Redesigning an antibody against an Rrf2 family regulator

The starting design is an antibody Fv whose heavy chain (HC) and light chain (LC) sit on a largely helical face of an Rrf2 family transcriptional regulator from Candidatus Nealsonbacteria. All structures and changes in binding described here are computed, not measured.

Target sequence: MRISKKTQYGLRAMIHIAKNGKKSLKEIAKAENISVDFLEKILKDLQSNGLLVSKKGSSGGYSLARKPEKIYAGEIVETLEGIVPVECEGCQMARICSSKNIWDDVKDSLQETLYSKTLKDLIK

Starting design: VH: EVQLVESGGGVVQPGGSLRLSCAASGFKLRRYKMHWVRQAPGKGLEWVSVIIPVVGETYYADSVKGRFSISRDDSKNSLYLQMNSLRTEDTALYYCAKALSWLLDGVPGGRHAMDVWGQGTTVTVSS VL: QSVLTQPPSASGTPGQRVTISCSGSSSNIGNYNVNWYQQLPGTAPKLLIYSNNNRPSGVPDRFSGSKSGTSASLAISGLQSEDEADYYCAALDDGYNRVFGGGTKLTVL

Co-folded model of the target and the binder:
Amino acid sequence: MRISKKTQYGLRAMIHIAKNGKKSLKEIAKAENISVDFLEKILKDLQSNGLLVSKKGSSGGYSLARKPEKIYAGEIVETLEGIVPVECEGCQMARICSSKNIWDDVKDSLQETLYSKTLKDLIK
Amino acid sequence: EVQLVESGGGVVQPGGSLRLSCAASGFKLRRYKMHWVRQAPGKGLEWVSVIIPVVGETYYADSVKGRFSISRDDSKNSLYLQMNSLRTEDTALYYCAKALSWLLDGVPGGRHAMDVWGQGTTVTVSS
Amino acid sequence: QSVLTQPPSASGTPGQRVTISCSGSSSNIGNYNVNWYQQLPGTAPKLLIYSNNNRPSGVPDRFSGSKSGTSASLAISGLQSEDEADYYCAALDDGYNRVFGGGTKLTVL
Repeated sequence: MRISKKTQYGLRAMIHIAKNGKKSLKEIAKAENISVDFLEKILKDLQSNGLLVSKKGSSGGYSLARKPEKIYAGEIVETLEGIVPVECEGCQMARICSSKNIWDDVKDSLQETLYSKTLKDLIK
Repeated sequence: EVQLVESGGGVVQPGGSLRLSCAASGFKLRRYKMHWVRQAPGKGLEWVSVIIPVVGETYYADSVKGRFSISRDDSKNSLYLQMNSLRTEDTALYYCAKALSWLLDGVPGGRHAMDVWGQGTTVTVSS
Repeated sequence: QSVLTQPPSASGTPGQRVTISCSGSSSNIGNYNVNWYQQLPGTAPKLLIYSNNNRPSGVPDRFSGSKSGTSASLAISGLQSEDEADYYCAALDDGYNRVFGGGTKLTVL
């Protein structure tokens, strides 16, 4: 299983905002060495899914929608990852996919782990 | 195959209490965001509460905060709504609902949407 | 008053295209994704559209959703008598609440 660059950069951006408070797109991009264009897409996804709030204007920027101890790692990953990492590509075309039980167990274990960790746990 | 069945509704006086239940089959309740949503007679839908997967953090609509408590019993695969200090405006059909999961349902970007609903249980608060 | 504003009713004849609007603010639709629910008479709501414009499995492609600014729209093409129902938009808000529109009663003439 590989975590996308989008998810890695989004996690770094969330940790940065948790540590430093409200920050603009450009401030986060400079601090984390992420291109402004890519970060803008990431922050918009996080905001539209309820993990960030944004304010426009000269005092604007992004802040956490909730306290770090109430933002779960599962929420961040689900927002930023596209394809399910354990989806059997051929299972929809093969009605005899015998490995489905193993992948269902892996999904269950991932869900358990992702929702047992908070953004606060990631700040360390 | 996936199913939610609510129970525990009834008639109660203002200030009274009720406990609603929601039995789930075909999936593990613990693994999903689970909601209560209500609908007053002849009115629209109103969100009541959500419980977060696994650790069970809870959130409430302002109209019920401090009076209602959502909880989950993983061994019975059941969701509950404890309703205290009931008011006439709490009169409604109460639904439980399961949210979509990116990982478990394979549906990117859908995690706030409620894809499986029960039939509801009726609560009437009158004197 | 519902937080999201929908027309209380809409109507069309079989085969027509009908659009149901949903109006909100920057604290809900403007910042957050929109879902749509169909409620047939006497039944529980059914998820129709999630994340602005996606259909869950089993929902016909004649149902489509869109979002622009602080407003969202549900379009139903090829209207059928079975589409007679109440339709609700929904979104997250800045307070982590789920907010619904007041509902639109669609009549198929």

Numbering is sequential along each chain, and residues without an HC or LC label belong to the target. CDR-H1 meets the acidic E75, D108 and E112, while CDR-H2 lies against K70, Y72 and Y115. CDR-H3 sets HC W102 among V77, E78 and V84, and CDR-L1 runs along Q47 to G50.

1. The first design combines HC L103->Q and LC N97->R. The leucine packs against P85, K107, L110 and Q111, while the asparagine has no stable contact. Predicted binding is stronger, and this becomes the parent sequence. The glutamine only grazes the target and the arginine finds no lasting partner, so the new side chains' contacts do not explain the gain.

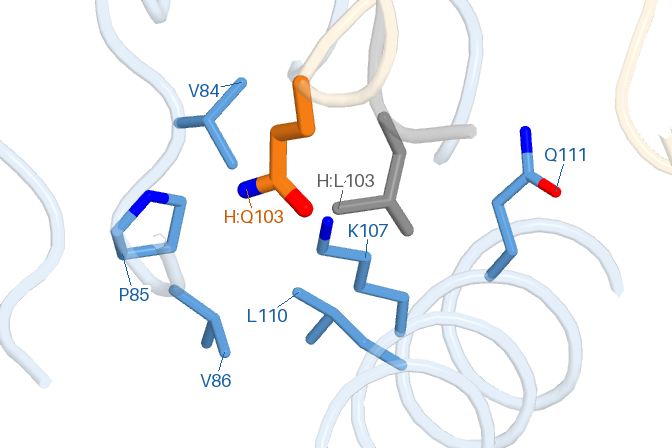
HC L103->Q near target P85, K107, L110 and Q111, with the old side chain gray, the new one orange and the target blue. The close-ups each come from a single predicted structure, whose polar contacts are dashed; a bond that most other predictions lack is treated as absent in the text.

2. HC K28->N and LC N31->T replace a lysine paired with D108 and an asparagine hydrogen-bonded to Q47. The result is a large predicted loss. HC N28 makes no steady contact, and LC T31 rests on Q47 without the hydrogen bond. Either missing polar link could be responsible.

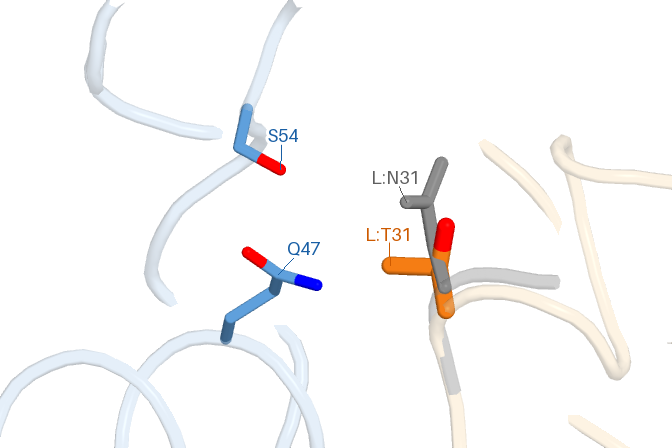
LC N31->T beside target Q47 and S54.

3. HC R30->M and HC E57->L alter residues that form salt bridges with E112 and K70, respectively; the glutamate also hydrogen-bonds to Y72. Predicted binding is much weaker. The complex cannot be modelled with confidence, so new contacts are unknown, but hydrophobic side chains plausibly suit these charged partners poorly.

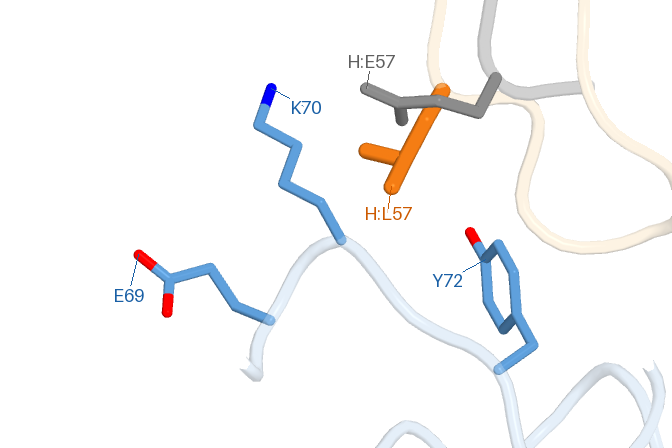
HC E57->L with target E69, K70 and Y72.

4. Next come HC R31->Y and HC K33->R. In the parent sequence, HC R31 pairs with D108 and touches Q111, while HC K33 has no steady partner. A predicted gain follows, and both mutations are kept. The tyrosine lies across D108, Q111 and E112, retains a backbone hydrogen bond to Q111 and adds a hydrogen bond to E112. HC R33 forms salt bridges with E75 and E78. Broader packing and better charge pairing may both contribute.

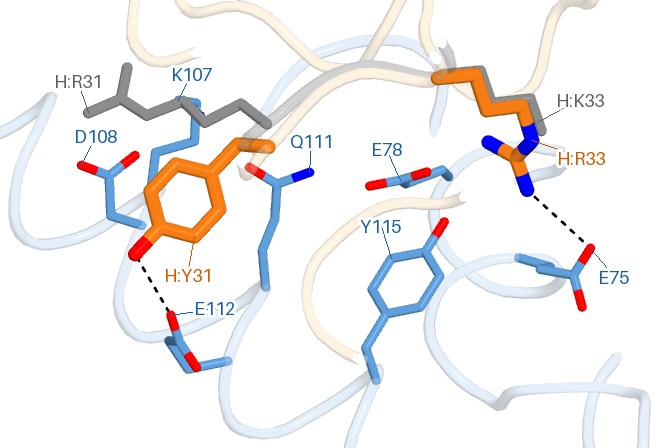
HC R31->Y and HC K33->R with target E75, E78, D108, Q111 and E112.

5. This design carries HC W102->L, HC R111->T and LC Y32->T. The tryptophan packs widely, against V77, E78, I83 to P85, L110, Q111 and L114. The arginine brushes N49, and the tyrosine covers G50. Predicted binding falls sharply. HC L102 reaches only E78, HC T111 still brushes N49, and LC T32 touches S48. Losing the broad indole ring is the likeliest cause, though it is not tested alone.

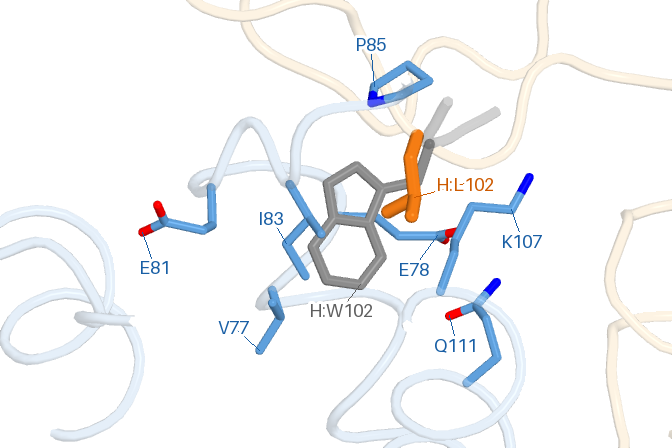
HC W102->L among target V77, E78, I83 and P85.

6. HC Y31->N and HC R33->N exchange the ring on D108, Q111 and E112 and the arginine paired with E75 and E78. The predicted loss is large. HC N31 hydrogen-bonds to D108 and keeps its hold on Q111 but leaves E112, while HC N33 has no stable contact. Short, neutral side chains seem unable to span this acidic surface.

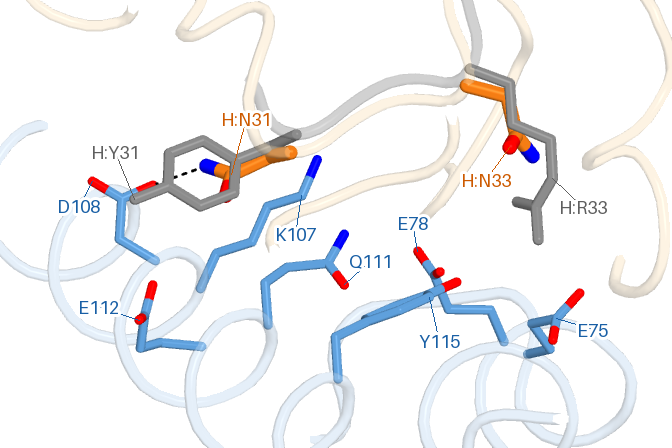
HC Y31->N and HC R33->N facing target E75, E78, D108, Q111 and E112.

7. HC Q103->L and HC R111->I change residues at the fringe of the interface, the first near I83, V84 and K107, the second near N49. Predicted binding is about the same, and the parent sequence stays. The leucine packs against K107, L110 and Q111, and the isoleucine against E78, but HC W102 loses its packing on Q111 and L114. These changes may offset each other.

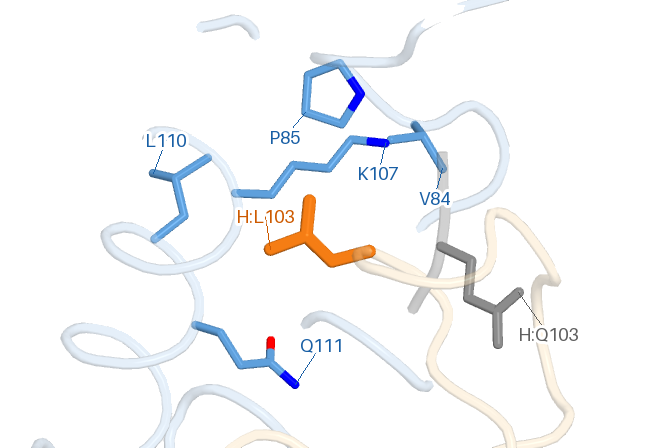
HC Q103->L near target K107, L110 and Q111.

8. HC V55->P and HC G109->Y replace a valine resting on Y72 and Y115 and a glycine that skims E78 and T79. Binding is predicted to be far weaker. The proline keeps only Y72, and the tyrosine merely grazes T79 and G82. Proline restricts a backbone and glycine frees it, so either mutation could disturb its loop.

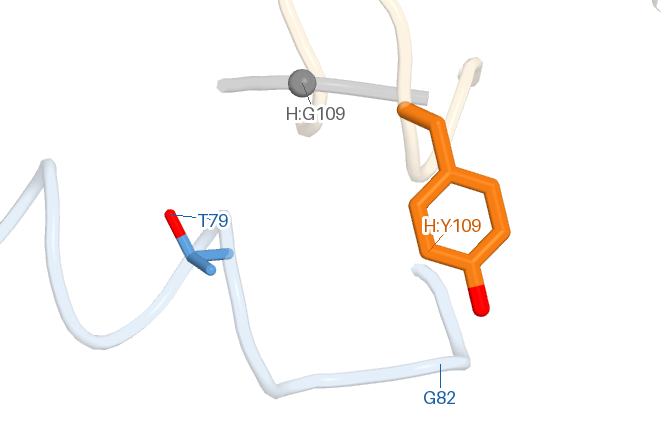
HC G109->Y beside target T79 and G82, with the old binder laid onto the new pose.

9. HC Y31->H and HC V55->F alter the ring on D108, Q111 and E112 and the valine on Y72 and Y115. This brings a predicted loss. The histidine preserves the tyrosine's contacts and the phenylalanine adds S116, although HC W102 slips off Q111. The new side chains' contacts offer no clear explanation.

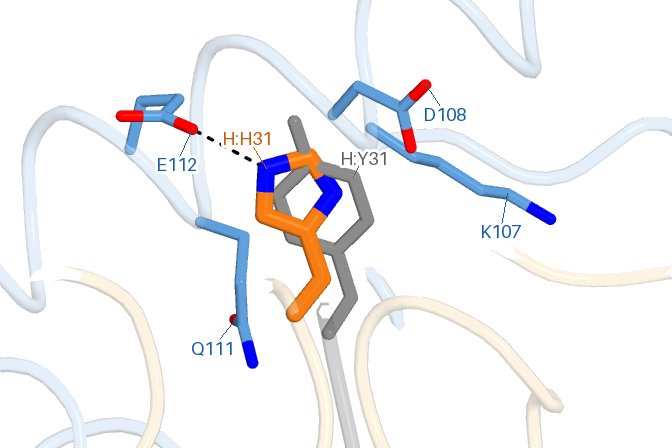
HC Y31->H against target D108, Q111 and E112.

10. HC E57->K and HC Y59->G replace the glutamate paired with K70 and a tyrosine lightly touching R66 and K70. Predicted binding is weaker. The lysine puts positive charge beside K70, and the glycine makes no steady contact. Trading attraction for repulsion is a likely cause, consistent with design 3, which also lacks this glutamate.

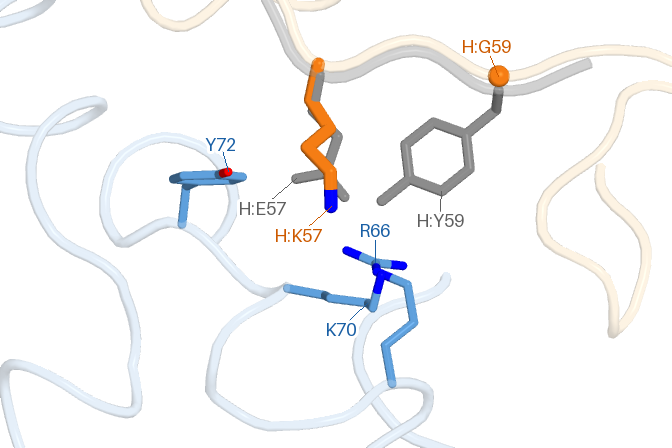
HC E57->K and HC Y59->G with target R66, K70 and Y72.

11. This design joins HC L104->D, HC R111->I and LC N33->Y. The leucine packs against the target's V84, W103 and D104, the arginine brushes N49, and the asparagine sits on S48 with a backbone hydrogen bond. Predicted binding is stronger, giving a new parent sequence. HC D104 has no steady partner, but HC I111 packs against N49 and E78. LC Y33 keeps the backbone bond, reaches N49 and hydrogen-bonds to D45. HC S101 and HC W102 also gain hydrogen bonds to E78. A closer fit around N49 and E78 may help, although the isoleucine brings no net gain in design 7.

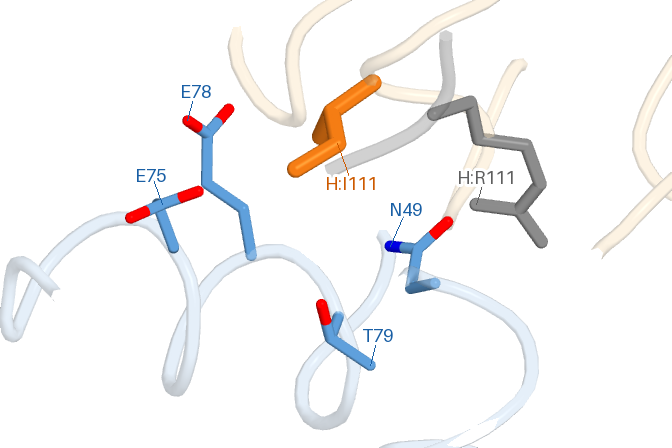
HC R111->I among target N49, E75, E78 and T79.

12. HC R33->L and HC S101->Y replace an arginine that now engages E75 and Y115 and the serine bonded to E78. The design shows a predicted loss. The leucine has no stable contact, and the tyrosine lies against K107 and Q111 instead of E78. As in design 6, removing the positive charge facing E75 probably costs something.

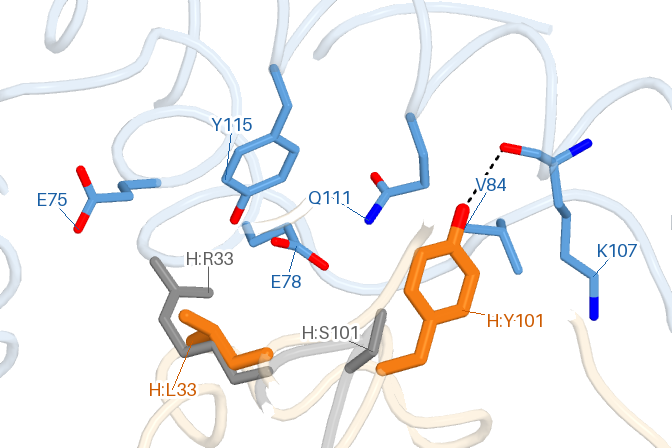
HC R33->L and HC S101->Y with target E75, E78, K107, Q111 and Y115.

13. HC P108->E and LC Y33->T change the proline on G82 and the tyrosine touching D45, S48 and N49. Predicted binding is essentially unchanged, and neither mutation is kept. The glutamate skims G82 and I83. The threonine gives up D45 and N49 but retains the backbone bond to S48, suggesting that the tyrosine's extra reach is dispensable.

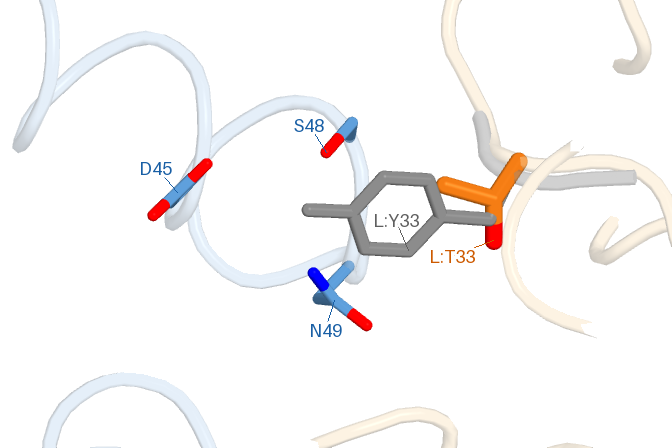
LC Y33->T beside target D45, S48 and N49.

14. HC G106->K and LC L92->Y replace residues in slight contact, the glycine with I83 and the leucine with N49 and G50. Predicted binding holds level, so the parent sequence stands. The lysine hydrogen-bonds to the backbone of E78, and the tyrosine packs against G50. Added contacts at these margins apparently offer little net benefit.

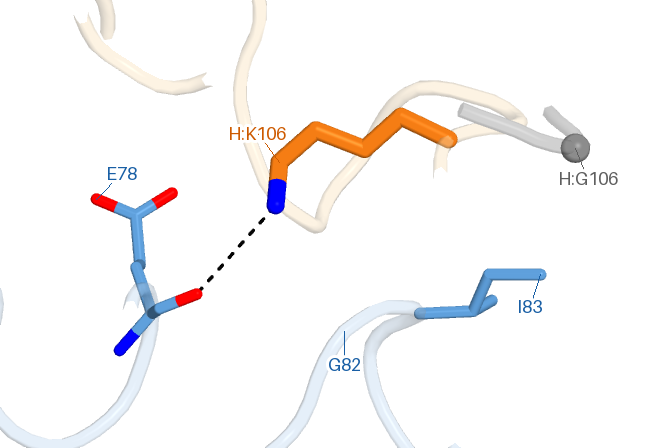
HC G106->K near target E78, G82 and I83.

15. HC S101->H and LC Y32->L alter the serine bonded to E78 and the ring covering G50. Predicted binding is weaker. The histidine bonds to Q111 instead, the leucine only brushes Q47 to G50, and HC W102 loses its hydrogen bonds to E78 and Q111. As in design 12, a bulky replacement for the serine abandons E78, though the missing LC ring may matter too.

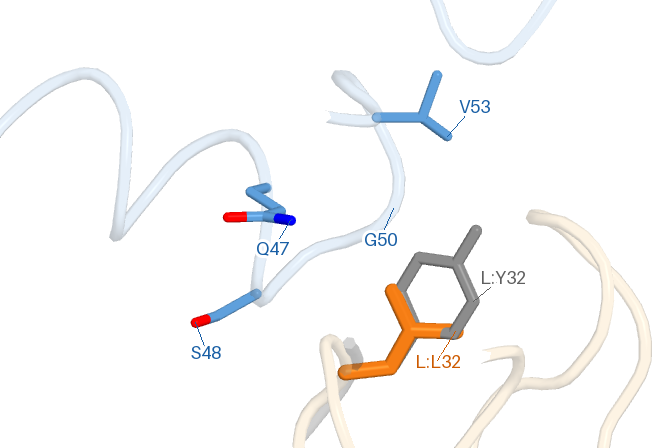
LC Y32->L along target Q47, S48, G50 and V53.

The best design is design 11, with a confidently modelled interface and much stronger predicted binding than the start. It carries HC R31->Y, K33->R, L103->Q, L104->D and R111->I, together with LC N33->Y and N97->R.

Final design: VH: EVQLVESGGGVVQPGGSLRLSCAASGFKLRYYRMHWVRQAPGKGLEWVSVIIPVVGETYYADSVKGRFSISRDDSKNSLYLQMNSLRTEDTALYYCAKALSWQDDGVPGGIHAMDVWGQGTTVTVSS VL: QSVLTQPPSASGTPGQRVTISCSGSSSNIGNYYVNWYQQLPGTAPKLLIYSNNNRPSGVPDRFSGSKSGTSASLAISGLQSEDEADYYCAALDDGYRRVFGGGTKLTVL

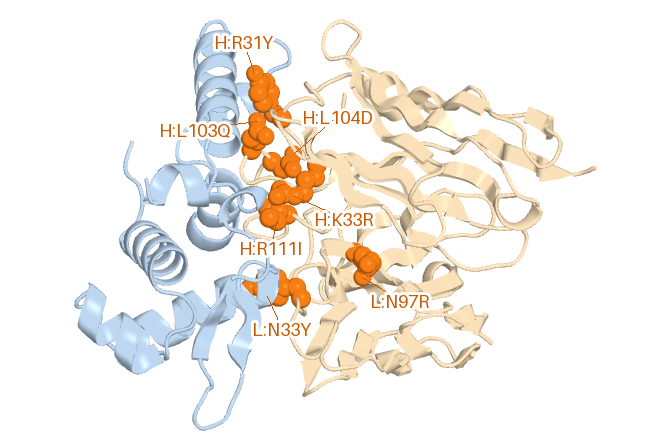
The whole final complex, with the target pale blue, the binder pale orange and side chains that differ from the start as orange spheres.

Since every design changes several residues, preferences at single positions remain inferences. The predictions favor a large aromatic at HC 102 in the patch around V77, V84 and L110, with a small hydrogen-bonding serine at HC 101 facing E78. Around this core they favor matched charges: basic residues at HC 28, 30 and 33 for D108, E112 and E75, and glutamate at HC 57 for K70. Tyrosine suits HC 31 across D108 to E112, and valine suits HC 55 against Y72. The light chain does best with asparagine at LC 31 for Q47, tyrosine at LC 32 over G50, and a backbone bond from LC 33 to S48. HC 106, HC 108, LC 33 and LC 92 appear more tolerant. The predictions argue against shrinking the key aromatics, neutralizing or reversing paired charges, enlarging HC 101, and combining proline at HC 55 with a bulky residue at HC 109.